# Editing a minibinder against Klebsiella CspD

The target is the cold shock-like protein CspD from Klebsiella.

Target sequence: MEMGTVKWFNNAKGFGFICPEGGGEDIFAHYSTIQMDGYRTLKAGQAVRFDVHQGPKGNHASVIVPVEAETAA

Starting binder sequence: SPEEELKELARDLRFLMNFIEKQPSNRAIAFDLMVEIMVDALKEEGIEDEEAKELIKEAEKARDNEDVKRMKELMIKFLEIMKKFFASQ

Predicted complex (target, then binder):
């Protein structure tokens, strides 16, 4: 898993982009890949861990783990 | 409020346009999302304006052709239409 920061997330539509800590292009994030209980959402500035999947329309996160959820465990 | 809705709409579209301009690997999905946001905005506000409907058709063509400069032009026009609609509420 890579580390990154949520650059932007549209709560109504359930998608956004992650800025990888190591640099490179931003990664598309869809709410369905967020690993958390309850309503799956992210906010700008939130620290996450994620895996990247190369898809037909670009690179996207296949799994997103909020850092707060991990530290609370 | 209509002013906050326009502000958020403009912010979201500008973020996506920036991805289209600067990050080729995100271009296709960002185009799709821009069109979806524009269509949903018209639907949510009940806008039946013919100029707005024609603009959506042009945006779908720009998306399908990955026409970066055209999509930016269309985004600007779309926001001006939405600004006029929100100002009239």

All structures and outcomes described here are computed predictions, and none has been checked by experiment.

## R14→E and F19→V

The first mutant makes two edits in the binder's helix 1. R14 has no steady contact with CspD, while the ring of F19 rests against the target's K7, F17 and D26.

The calculation favors the pair, and this mutant becomes the incumbent, the best design so far and the base for further edits. E14 makes no steady contact either, and V19 only grazes target F17. The contacts don't explain the gain. A smaller side chain at 19 may let its neighbors settle more comfortably, but either edit could be responsible.

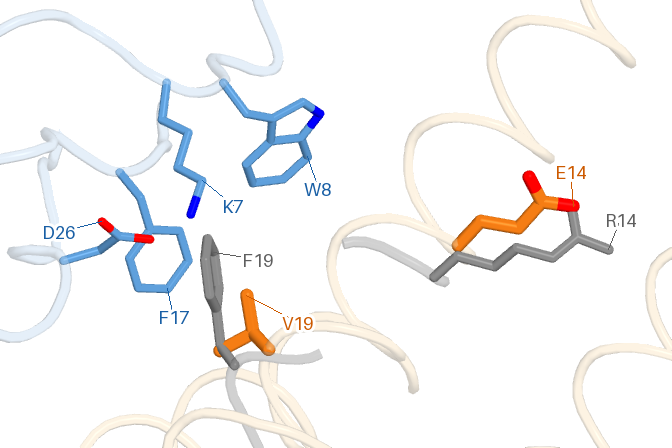
Binder edits F19→V and R14→E with target K7, W8, F17 and D26, showing old side chains in gray, new ones in orange and target residues in blue. The close-ups each come from a single predicted structure, whose polar contacts are dashed; the text goes by what most predictions agree on, which may be fewer bonds.

## S25→G

Binder S25, near the start of helix 2, forms a hydrogen bond with the target's E25. This edit removes its side chain.

Glycine is favored and joins the incumbent. It still bonds to target E25, using its backbone, so the serine hydroxyl appears unnecessary. Glycine's small size and conformational freedom may help the main chain approach this target loop.

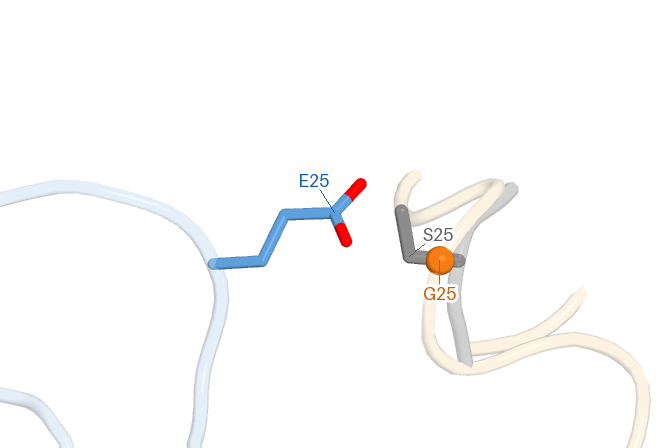
Binder edit S25→G beside target E25.

## L33→Y and I37→R

Two hydrophobic residues on helix 2 change together. Binder L33 lies against the target's F15 and F28, and binder I37 also meets target F15.

This mutant is strongly disfavored, and the incumbent stays. The prediction cannot place the binder reliably, so there are no new contacts to read. A plausible reading is that a bulky ring with a hydroxyl and a long charged side chain suit this nonpolar patch poorly, though their effects can't be separated.

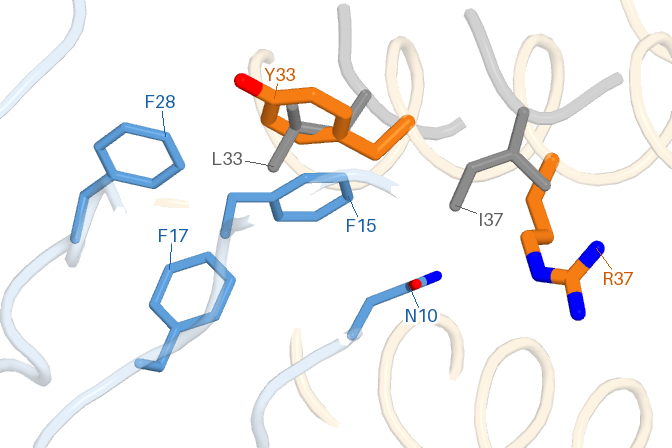
Binder edits L33→Y and I37→R with target N10, F15, F17 and F28.

## E44→Q

Farther along helix 2, binder E44 forms a salt bridge with the target's K13. Glutamine keeps roughly the same shape without the charge.

The calculation is indifferent, so E44 is retained. Q44 has no steady contact with the target, which suggests that the lost salt bridge contributes little. That is common for charge pairs exposed to water.

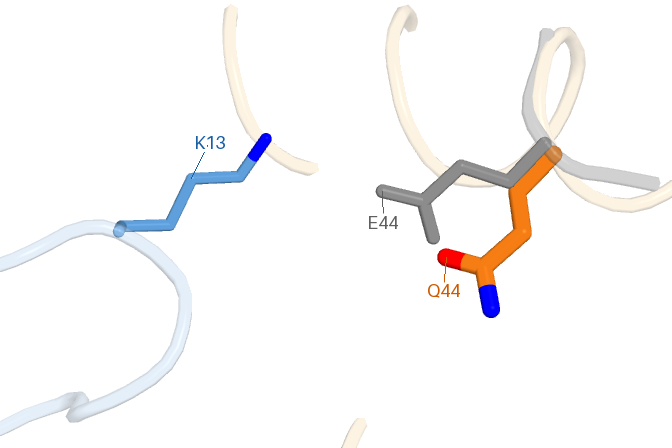
Binder edit E44→Q with target K13.

## K22→Y

Binder K22, at the end of helix 1, only brushes the target's E25. This mutant puts an aromatic ring in its place.

The result is essentially a tie, and the incumbent keeps its lysine. Y22 makes the same glancing contact, while binder D32 loses its close packing against target K57. Position 22 seems too peripheral for the ring to find a useful partner.

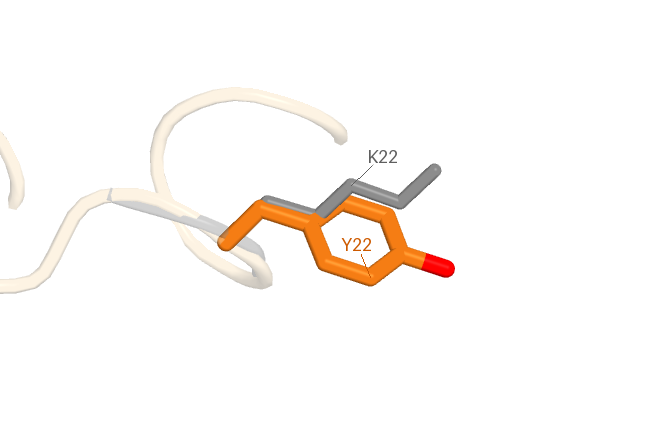
Binder edit K22→Y, with no target residue close enough to draw.

## F15→L and Q23→L

The binder's own F15, on helix 1, nestles against the target's K7, W8 and F17. Binder Q23, in the loop after that helix, touches target E25 and D26 and hydrogen-bonds to both the backbone and side chain of D26. Each becomes leucine.

The calculation disfavors the mutant by a wide margin, and it is dropped. No dependable bound arrangement emerges. Leucine offers less surface than phenylalanine and cannot make glutamine's side-chain hydrogen bonds, so either edit, or both, could account for the loss.

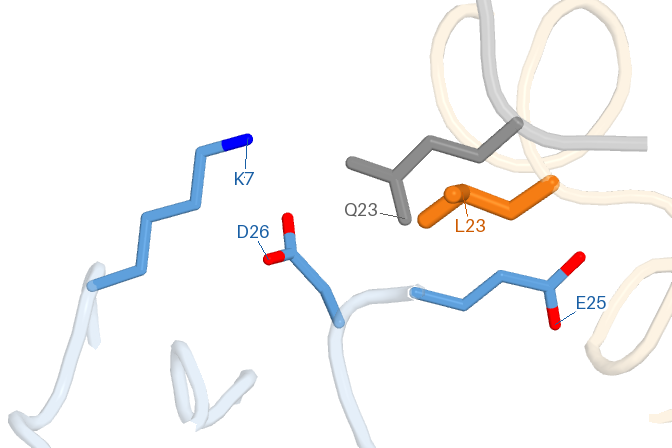
Binder edit Q23→L with target K7, E25 and D26.

## Q23→N, G25→L, N26→G and E44→D

Three of these edits face the same target loop. Binder Q23 hydrogen-bonds to target D26, binder G25 bonds to target E25, and binder N26 bonds to the backbone of D26 while leaning on target F17. The fourth shortens binder E44, the salt-bridge partner of target K13.

Together they are heavily disfavored, leaving the incumbent unchanged. The binder's position on CspD becomes uncertain. Disruption of the hydrogen bonds made by binder residues 23 to 26 is a reasonable suspect, but no single edit can be blamed.

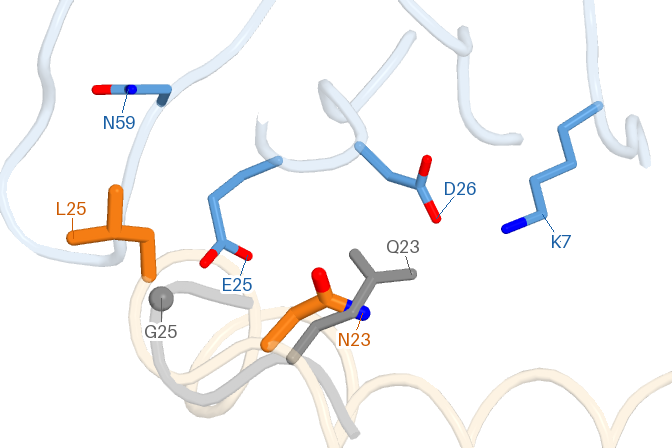
Binder edits Q23→N and G25→L with target K7, E25, D26 and N59.

## Q23→H and P24→R

Here histidine replaces binder Q23, with its hydrogen bonds to target D26. Arginine replaces binder P24, which opens helix 2 and lightly touches target E25.

The pair is strongly disfavored and is not kept. H23 still sits against target E25 and D26, but the hydrogen bonds are gone, and R24 only skims E25. Binder L16 and V19 gain contact with target F17 without rescuing the design. Glutamine's hydrogen bonds probably matter, although losing a proline at the start of a helix could also be costly.

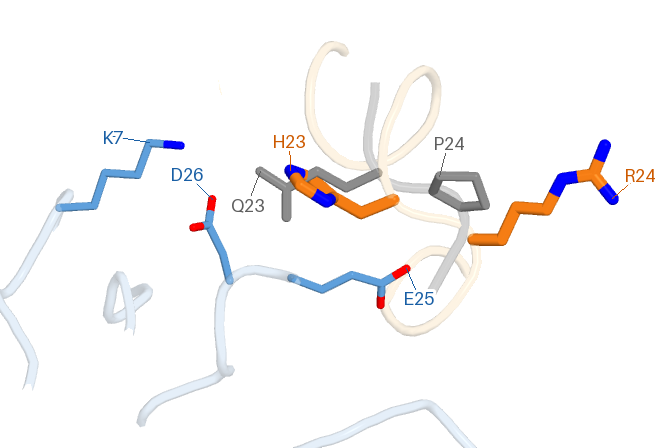
Binder edits Q23→H and P24→R with target K7, E25 and D26.

## D32→E

Binder D32, on helix 2, lies alongside the target's K57 and forms a salt bridge with it. Glutamate carries the same charge on a side chain one carbon longer.

The calculation has no real preference, so D32 remains. E32 keeps both the packing and the salt bridge, presumably because the flexible lysine can accommodate either length.

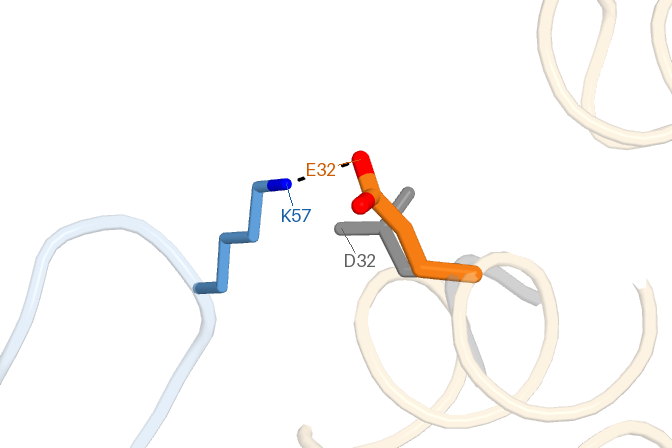
Binder edit D32→E beside target K57.

## E36→L

Binder E36 sits a helical turn beyond L33 and makes only marginal contact with the target's F15. The edit trades its charge for a hydrophobic side chain.

Leucine is favored by the calculation and is carried forward. L36 now rests properly against target F15, joining binder L33 and I37 around that ring. The likely benefit is a larger hydrophobic patch, since leucine can cover an aromatic surface without the cost of stripping water from a carboxylate.

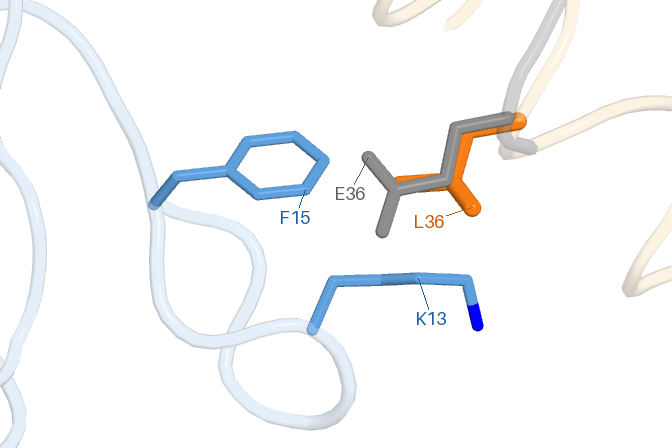
Binder edit E36→L with target K13 and F15.

## D32→E and L33→F

This mutant again lengthens binder D32, the salt-bridge partner of target K57. It also enlarges binder L33, which contacts target F15 and F28.

The combination is sharply disfavored, and the incumbent holds. E32 keeps the salt bridge and F33 meets the same two rings, but binder L36 loses its contact with target F15. Because D32→E alone is neutral in the previous incumbent, suspicion falls on L33→F. A ring may be too bulky here, which would also fit the earlier mutant containing L33→Y.

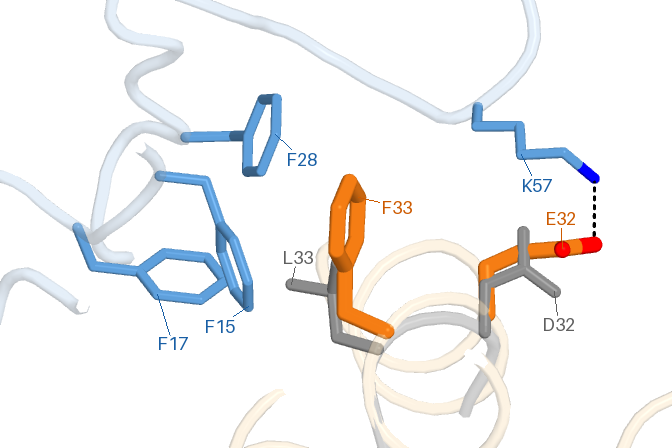
Binder edits L33→F and D32→E with target F15, F17, F28 and K57.

## V19→S

Back on helix 1, binder V19 just reaches the target's F17. Serine makes this position smaller and polar.

The calculation strongly disfavors the edit, so valine stays. S19 has no steady target contact, and the interface shifts around it. Binder L16 and L33 gain contact with target F17, binder N26 loses it, and binder D12 loses its hydrogen bond to target W8. Valine may act as a hydrophobic spacer that keeps its neighbors aligned, a job that apparently doesn't require the original phenylalanine's bulk.

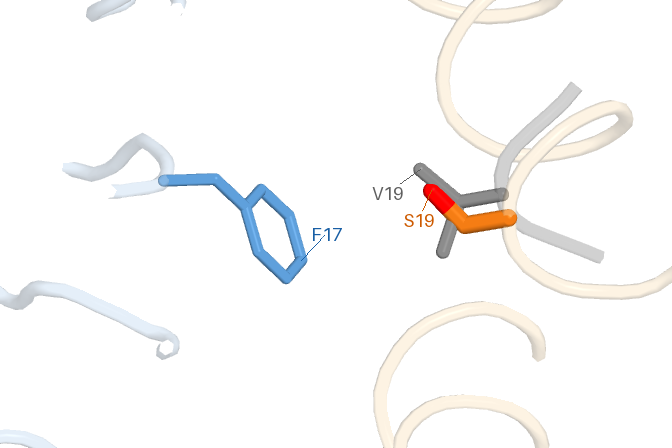
Binder edit V19→S with target F17.

## D12→V and D40→S

On helix 1, binder D12 lies against the target's W8 and hydrogen-bonds to both W8 and N10. On helix 2, binder D40 contacts target K13 and forms a salt bridge with it. Both lose their charge.

This mutant is disfavored by a large margin and set aside. V12 still touches W8 but makes neither hydrogen bond, and S40 scarcely reaches K13. Binder L16 moves from target W8 to target F15, which binder L36 leaves, and binder E8 picks up a hydrogen bond to target N10. The lost polar contacts probably help position the helices, though which aspartate matters more is unresolved.

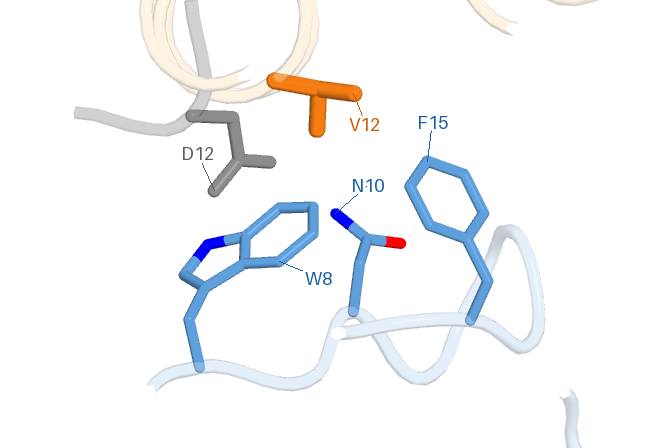
Binder edit D12→V with target W8, N10 and F15.

## E44→D

Binder E44, which pairs with target K13 from helix 2, is now shortened on its own.

The edit is neither favored nor disfavored, and E44 stays. D44 loses the salt bridge and keeps only a faint contact with K13. As with E44→Q, the bridge looks dispensable, which suggests that the earlier four-edit mutant suffers from its changes at 23, 25 or 26.

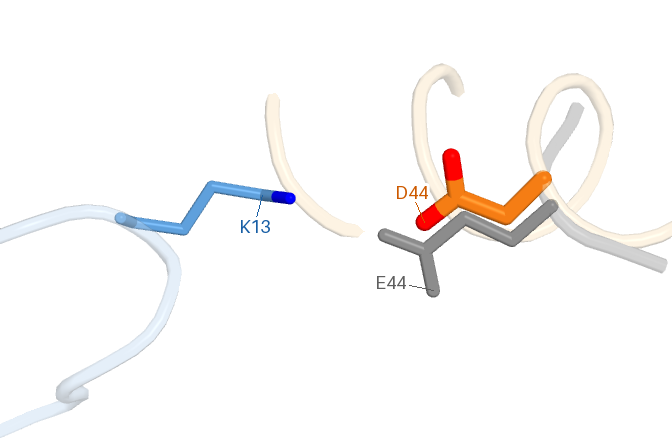
Binder edit E44→D with target K13.

## P2→N, E8→Q, A59→V and R70→K

These edits are scattered across the binder, with P2 and E8 on helix 1, A59 on helix 3 and R70 on helix 4. None of the four has a steady contact with CspD.

The calculation favors the set, making it the new incumbent. The new residues make no steady target contacts either, so the interface offers no explanation. An effect on the binder's own fold is possible, but it can't be assigned to one edit.

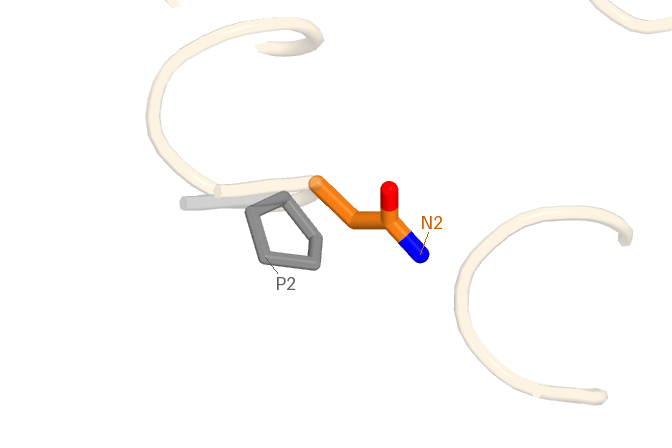
Binder edit P2→N, with no target residue near enough to show.

## E66→L and I76→F

Binder E66 lies in a loop and I76 on helix 4, and neither is in steady contact with the target.

The mutant comes out about level with the incumbent and is not adopted. L66 and F76 also find no lasting partner on CspD, which may be why they make so little difference.

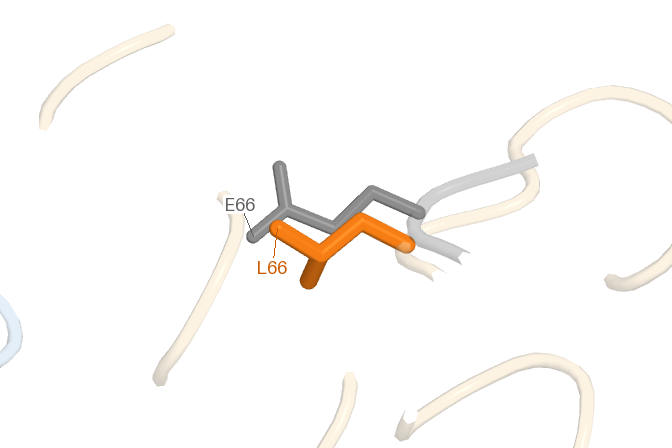
Binder edit E66→L, with no target residue within drawing range.

## The resulting design

The best design overall carries P2→N, E8→Q, R14→E, F19→V, S25→G, E36→L, A59→V and R70→K. The calculation strongly favors it over the starting binder, and its interface is predicted with confidence.

Final binder sequence: SNEEELKQLARDLEFLMNVIEKQPGNRAIAFDLMVLIMVDALKEEGIEDEEAKELIKEVEKARDNEDVKKMKELMIKFLEIMKKFFASQ

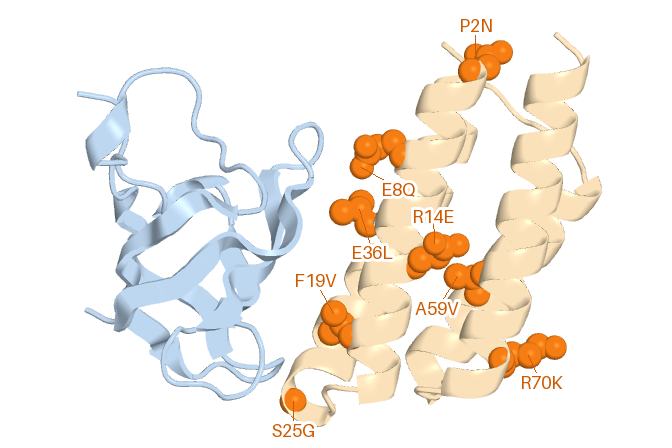
The final complex, with the target in pale blue, the binder in pale orange and side chains that differ from the start as orange spheres.

## What CspD wants from a binder

The predictions favor a well-fitted hydrophobic cover for the target's aromatic residues W8, F15, F17 and F28. Binder F15 and L16 supply it from helix 1, and I29, L33, L36 and I37 from helix 2. Leucine is preferred to glutamate at 36, and valine is much preferred to serine at 19 despite its slight contact. Aromatic rings at 33, arginine at 37 and leucine at 15 all appear in strongly disfavored mutants, though always alongside another edit.

Around that patch, the favored designs keep specific polar partners. Binder D12 bonds to target W8 and N10, while binder Q23, N26 and the backbone of a glycine at 25 hold the target's E25 and D26. Every mutant that replaces D12, Q23 or N26 is strongly disfavored, so these are prudent to preserve, even though none is tested alone.

Acidic side chains at binder positions 32 and 40 pair with target K57 and K13, respectively. Either acid appears to serve at 32, and the extra salt bridge from 44 seems optional. Overall, the predictions favor keeping these hydrogen bonds and the nearer charge pairs while avoiding extra bulk or polarity in the middle of the hydrophobic face.